# Antibody substitutions against a LuxR family regulator

The target was a LuxR family transcriptional regulator from Actinomycetes.

Target sequence: MRRKTSLTALARHELEHAMSAASGRSAATVQGGHDRMLRQTVIGIRAGESLKVGESPSEATLQVLTGRVILHSGGRQSPGWIGDLLIVPDAPHSLEAVENSAVLLTVAKRMPALPDLVLAAASDAGLQ

Starting Fv, numbered sequentially along each chain: VH: EVTLKESGPALVKPTQTLTLTCTFSGFSLSDKGMHVGWIRQPPGKALEWLANIYGSNYKVYNPSLKNRLTISKDTSKNQVVLTMTNMDPVDTATYYCARLDAGYFDVWGQGTMVTVSS VL: DIQMTQSPSSLSASVGDRVTITCLASEDIFNALAWYQQKPGKAPKLLIYAASKLASGVPSRFSGSGSGTDYTLTISSLQPEDFATYYCQQDRGWTATFGGGTKVEIK

Backbone model:
Amino acid sequence: MRRKTSLTALARHELEHAMSAASGRSAATVQGGHDRMLRQTVIGIRAGESLKVGESPSEATLQVLTGRVILHSGGRQSPGWIGDLLIVPDAPHSLEAVENSAVLLTVAKRMPALPDLVLAAASDAGLQ
Amino acid sequence: EVTLKESGPALVKPTQTLTLTCTFSGFSLSDKGMHVGWIRQPPGKALEWLANIYGSNYKVYNPSLKNRLTISKDTSKNQVVLTMTNMDPVDTATYYCARLDAGYFDVWGQGTMVTVSS
Amino acid sequence: DIQMTQSPSSLSASVGDRVTITCLASEDIFNALAWYQQKPGKAPKLLIYAASKLASGVPSRFSGSGSGTDYTLTISSLQPEDFATYYCQQDRGWTATFGGGTKVEIK
Repeated sequence: MRRKTSLTALARHELEHAMSAASGRSAATVQGGHDRMLRQTVIGIRAGESLKVGESPSEATLQVLTGRVILHSGGRQSPGWIGDLLIVPDAPHSLEAVENSAVLLTVAKRMPALPDLVLAAASDAGLQ
Repeated sequence: EVTLKESGPALVKPTQTLTLTCTFSGFSLSDKGMHVGWIRQPPGKALEWLANIYGSNYKVYNPSLKNRLTISKDTSKNQVVLTMTNMDPVDTATYYCARLDAGYFDVWGQGTMVTVSS
Repeated sequence: DIQMTQSPSSLSASVGDRVTITCLASEDIFNALAWYQQKPGKAPKLLIYAASKLASGVPSRFSGSGSGTDYTLTISSLQPEDFATYYCQQDRGWTATFGGGTKVEIK
């Protein structure tokens, strides 16, 4: 049975923790793990705080759950407000909370190289 | 106990640049959670939003006026400054600064009347 | 940019009357709406934020309602101190827009 999570409730909760944290940030992973390709994390950010949301080779998006943010990369600013989806560039960047904010970060990790998949498929061919 | 006070010239000639200052007490502009906006009101007319500056120094301007407006802050003096170029008699108004909290203006200055005429 | 149409532009009412003021947004603003009261010669005062939440110190006779594009300020029983001009303001996105105002006058 697949577990359900309220992003609205979690966003409120993580932002409350961020407001009291020394770093001004708080995060909870909603979906993910070492052996999974998809990771989703709710991040609460106190106004005026900035953070990096990843530089590893990956694909990532940010959905603004509440507040206002700016995604900085290469001198470019991408502002976001509640309900906006921001595409995280595969380049150095930072996410700034202009107001007390919460975002859903989604990261897709890269798949293993094709030779590994071919070897695994060859091993299973006898079963089919 | 947060207060804001506008200051600047009461009279400006057409084509001149208006500079208005908003001075704060009861909070610090070095606090990145402190945001400020400017609003004006021509005599007998509706309120018109001009610009916001956020604690992070991010700035937003009224699109119809954005080529004429510049907003900045001086945290050492606890001041926000609004500059409006090429003043015209239609810009005659009371100018307010106000604290912005989550998209609304919860504390207002008393306002300063600026008249634009020859 | 989001246009706000406020109606009526003025109204006359007596103490004790129920007063209703409306704002119509040109697009859905997702309850991102505030109401302000302004008395002659004074700065505006915040009454309602997030469409329906009372600001601190505001009497309970003031209430806000609506969703989508249609929003309403209601004064359930008008008091002598409520004769003023009222403005709505949207805070959807990064820019702000005020309505044209509603002047509430004594009849």

All structures and binding outcomes described here were computed rather than measured.

## Step 1: VL position 32

Substituting A to Y at VL position 32 was predicted to strengthen binding greatly, and gave the new working design. Alanine had only grazed target W81, whereas tyrosine packed against it, probably because its ring could reach and cover the indole. VL F30 also gained contact with W81.

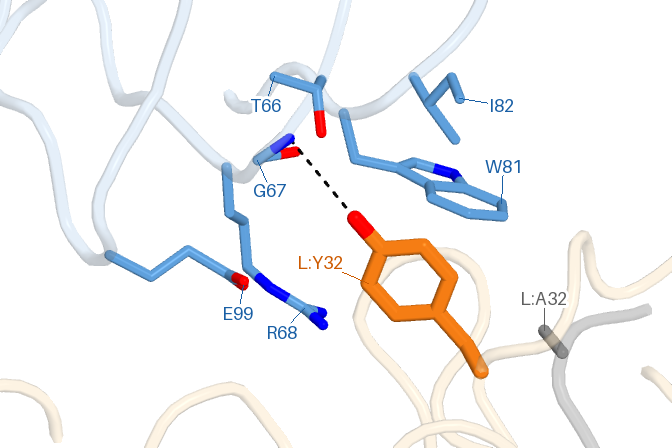
VL A to Y at position 32 near target R68, W81 and E99, with the old side chain gray, the new one orange and target residues blue. The close-ups each come from a single predicted structure, whose polar contacts are dashed; the text goes by what most predictions agree on, which may be fewer bonds.

## Step 2: VH position 103

The calculation strongly disfavored G to E at VH position 103. Glycine had lightly brushed target R68, while glutamate placed a negative charge close to target E99. Repulsion between the acids was the likely cost.

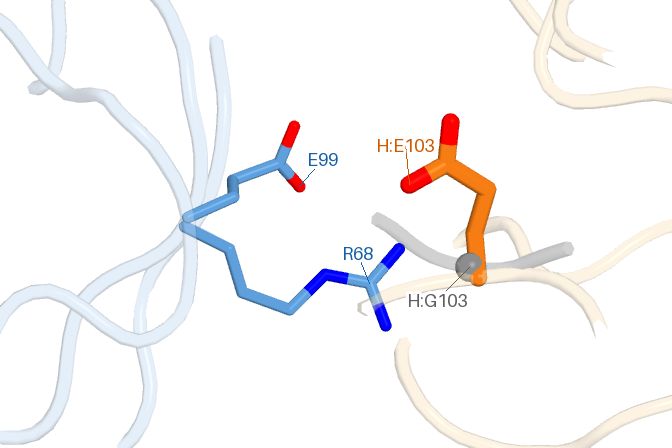
VH G to E at position 103, with target R68 and E99.

## Step 3: VL position 93

With G to E at VL position 93, the variant underperformed the working design in silico. Glycine had skimmed target W81, and glutamate found no lasting partner. The loop may have accommodated a side chain poorly here.

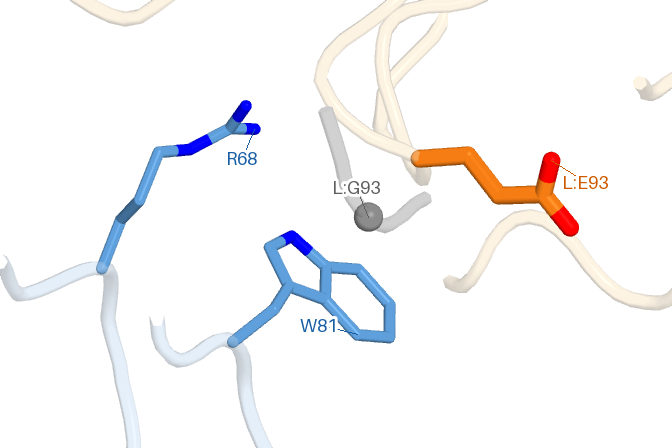
VL G to E at position 93, with target R68 and W81.

## Step 4: VH position 58, VL positions 32 and 96

Together, Y to F at VH position 58, Y to L at VL position 32 and A to P at VL position 96 were predicted to weaken binding. VH F58 preserved the packing against target I70, Q77 and P79, and neither residue at VL 96 engaged the target steadily. VL L32 only grazed target W81 and I82, making it a plausible cause, though it was not tested alone.

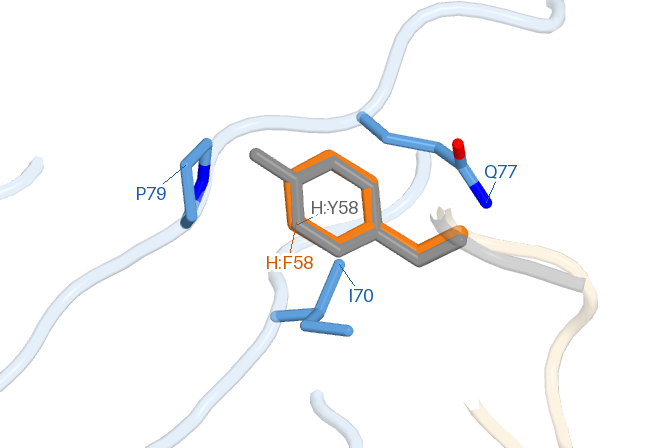
VH Y to F at position 58, with target I70, Q77 and P79.

## Step 5: VH position 56

Changing S to Q at VH position 56 left predicted binding about the same, and the working design stood. Serine had hydrogen-bonded to target E96. The longer glutamine lay against E96 and bonded to target S50 and, through a backbone interaction, Q77, apparently an even trade.

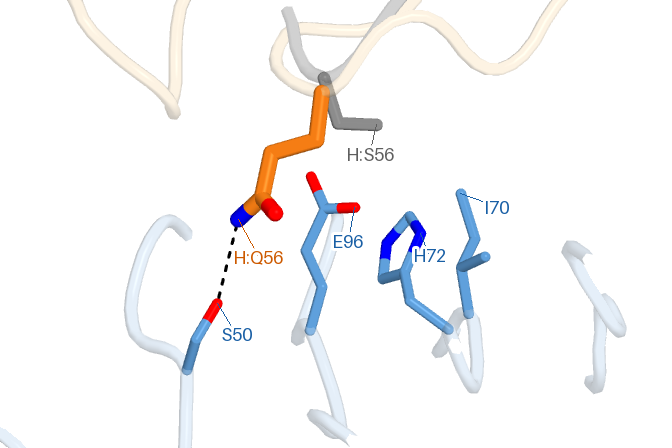
VH S to Q at position 56, with target S50, I70, H72 and E96.

## Step 6: VH positions 55, 56 and 102

A VH combination of G to S at position 55, S to Q at position 56 and A to Q at position 102 outperformed the working design in silico and replaced it. S55 brushed target E96, where glycine had made no stable contact, and Q56 repeated its step 5 interactions. Q102 kept alanine's packing against target E99 and added a hydrogen bond to the backbone of target N100. Elsewhere, VH K32 gained a salt bridge with target E49, while VL D91 came near the like-charged E99. No single substitution could be credited.

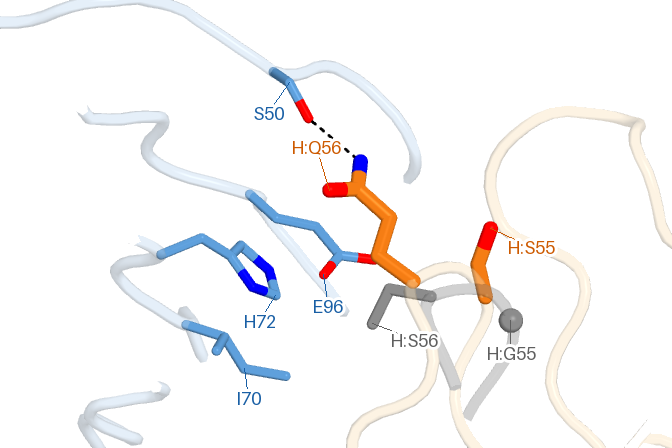
VH G to S at position 55 and S to Q at position 56, with target S50 and E96.

## Step 7: VH positions 57 and 102, VL position 92

Combining N to Y at VH position 57, Q to H at VH position 102 and R to L at VL position 92 was predicted to weaken binding sharply. VH 57 exchanged a faint contact with target Q77 for packing against target H72, and VL 92 still met target W81. However, VH H102 lost the bond to target N100, and VH Q56 lost its hydrogen bonds. These losses may have mattered, but the substitutions' effects could not be separated.

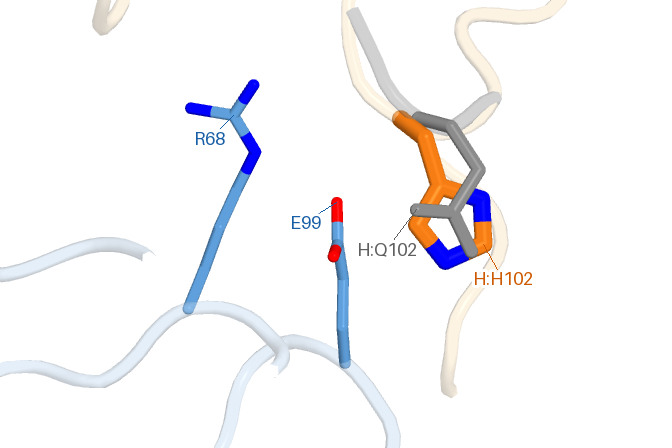
VH Q to H at position 102 near target R68 and E99, with the old binder laid onto the new pose.

## Step 8: VL position 32

Y to V at VL position 32 was disfavored by the calculation. Valine still packed against target W81, but gave up the packing and hydrogen bond that tyrosine by then made with target E99. VL G93 also lost its backbone bond to target R68. A short, branched side chain seemed a poor stand-in for the ring.

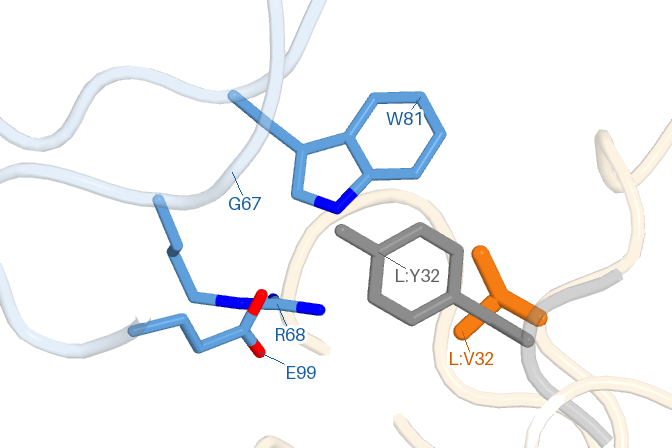
VL Y to V at position 32, with target R68, W81 and E99.

## Step 9: VL position 91

The calculation favored D to S at VL position 91, which joined the working design. Aspartate had formed a salt bridge with target R68 but also sat near target E99. Neutral serine kept the backbone hydrogen bond to R68. Relief of repulsion probably outweighed losing both the salt bridge and the bond from VL Y32 to E99.

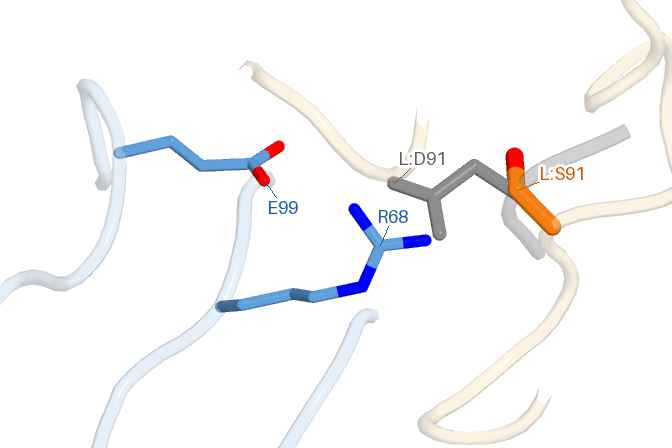
VL D to S at position 91, with target R68 and E99.

## Step 10: VL position 92

R to W at VL position 92 underperformed in silico. Tryptophan retained arginine's contact with target W81 and added target I82, but VL Y32 lost its own packing against W81. The bulky ring may have gained surface at its neighbor's expense.

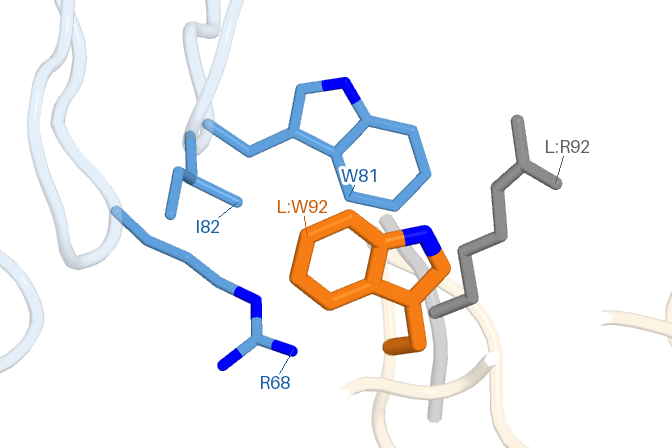
VL R to W at position 92, with target R68, W81 and I82.

## Step 11: VH positions 55, 56 and 102

In VH, S to N at position 55, Q to S at position 56 and Q to S at position 102 together made little computed difference and were not kept. The hydrogen bond to target E96 passed from position 55 to 56, which lost its bonds to target S50 and Q77. Position 102 traded a backbone bond, by then to target R68, for packing against target E99. These loops appeared to accept alternative polar arrangements.

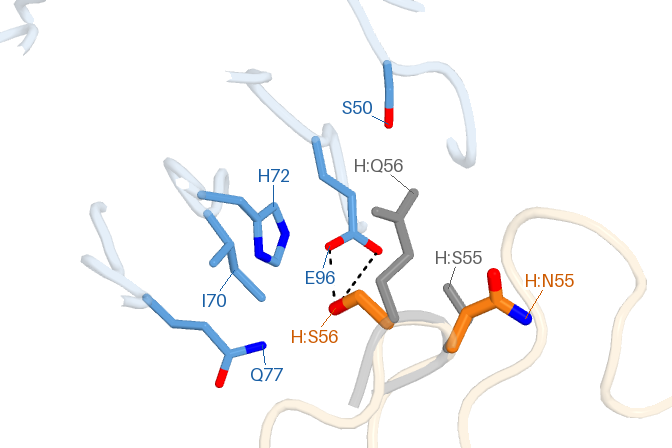
VH S to N at position 55 and Q to S at position 56, with target S50, Q77 and E96.

## Step 12: VL position 94

Predicted binding was essentially unchanged by W to F at VL position 94, so tryptophan stayed. It had covered target R68, V69, I70, P79, G80 and V98. Phenylalanine lost V69 and V98 but reached target W81, which VL Y32 and R92 released. A smaller nonpolar ring seemed sufficient.

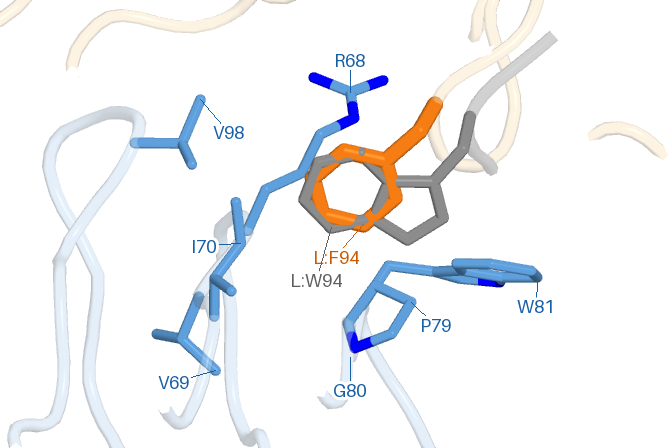
VL W to F at position 94, with target R68, I70, P79, W81 and V98.

## Step 13: VL position 94

Substituting W to Y at VL position 94 was predicted to weaken binding. Tyrosine covered much of the same patch and added hydrogen bonds to the backbones of target V69 and G80. VL Y32 lost its packing against target W81, but that had also happened with phenylalanine, so the contacts did not explain the difference. Burying the hydroxyl may have cost more than its bonds repaid.

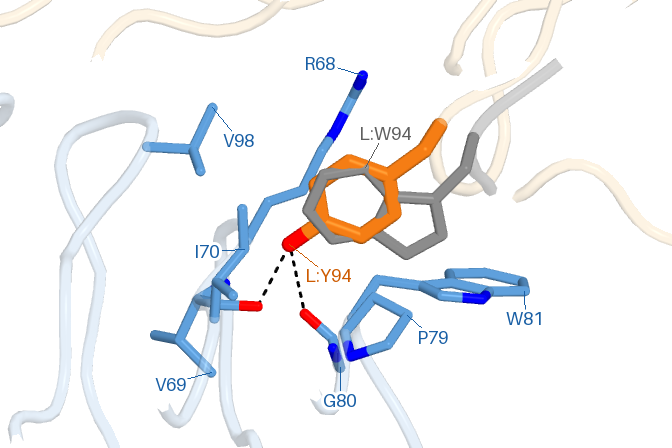
VL W to Y at position 94, with target V69, I70, P79, G80 and W81.

## Step 14: VH position 58

The variant with Y to S at VH position 58 underperformed in silico. Tyrosine had spanned target I70, Q77 and P79, while serine reached only I70. VH Q56 also lost its backbone bond to Q77, suggesting that the ring both covered the strands and steadied its own loop.

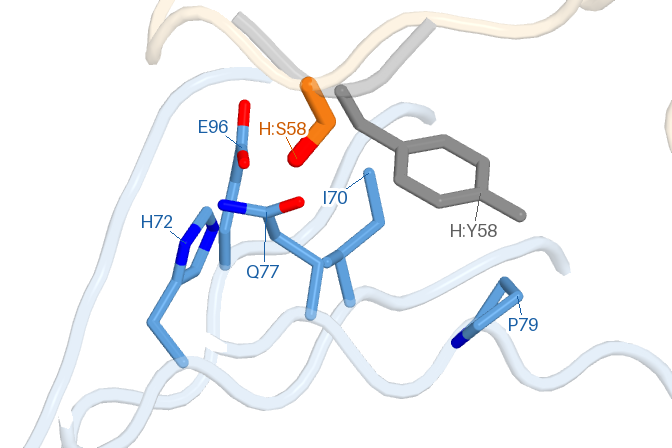
VH Y to S at position 58, with target I70, Q77 and P79.

## Step 15: VL position 93

The calculation disfavored G to L at VL position 93. The backbone hydrogen bond to target R68 survived, but leucine added no packing and VL W94 lost contact with target G80. As with glutamate, the result suggested that this loop suited glycine's small size or backbone freedom.

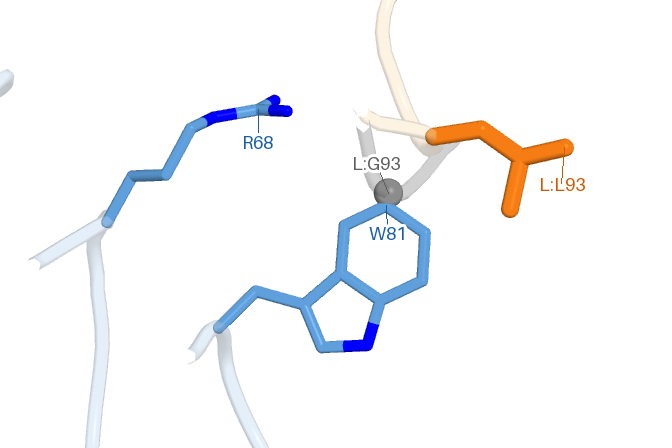
VL G to L at position 93, with target R68 and W81.

## Step 16: VH position 56

Weaker binding was predicted for Q to F at VH position 56. Phenylalanine kept the packing against target E96 and the backbone bond to target Q77, but lost the bond to target S50. Serine and glutamine could both hydrogen-bond through their side chains, which may explain their advantage.

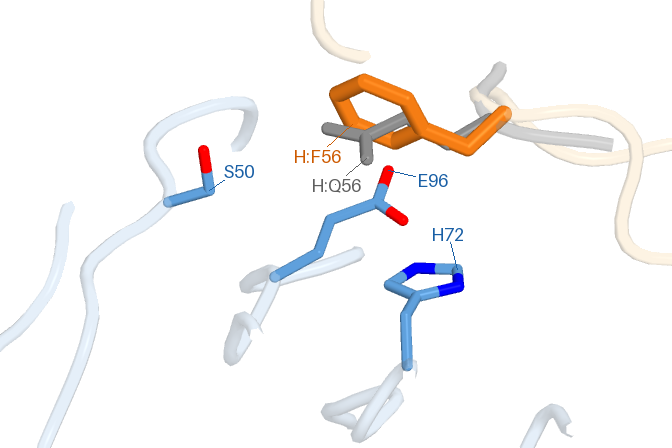
VH Q to F at position 56, with target S50, H72 and E96.

## What this target wants from a binder

The best design came from step 9 and far outperformed the start in silico. It carried forward VL Y32 and S91 with VH S55, Q56 and Q102.

Final sequence: VH: EVTLKESGPALVKPTQTLTLTCTFSGFSLSDKGMHVGWIRQPPGKALEWLANIYSQNYKVYNPSLKNRLTISKDTSKNQVVLTMTNMDPVDTATYYCARLDQGYFDVWGQGTMVTVSS VL: DIQMTQSPSSLSASVGDRVTITCLASEDIFNYLAWYQQKPGKAPKLLIYAASKLASGVPSRFSGSGSGTDYTLTISSLQPEDFATYYCQQSRGWTATFGGGTKVEIK

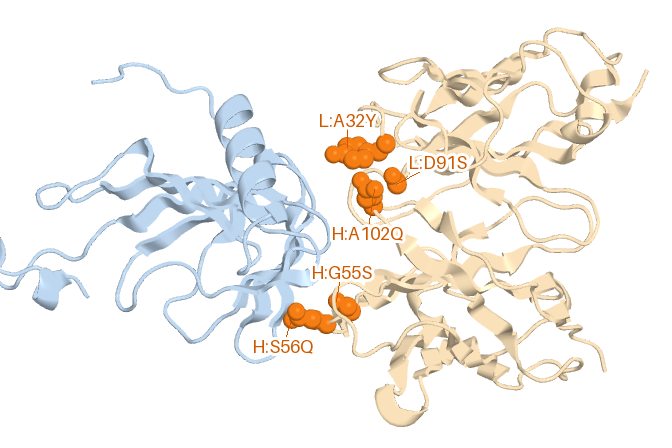
The final complex, with the target pale blue, the binder pale orange and side chains that differ from the start as orange spheres.

In this confidently modelled interface, the predictions favored aromatic rings over the target's strands: tyrosine at VL 32 against W81, tryptophan or phenylalanine at VL 94 across R68, I70 and P79, and a ring at VH 58 over I70, Q77 and P79. They also favored neutral polar side chains at VH 55 and 56 near target E96, and at VH 102 near target E99. VL S91 and G93 held target R68 through backbone hydrogen bonds.

The predictions argued against acids near target E99, against replacing VL G93, and against aliphatic residues at VL 32. Rings were not welcome everywhere: tryptophan at VL 92, tyrosine at VL 94 and phenylalanine at VH 56 were all disfavored.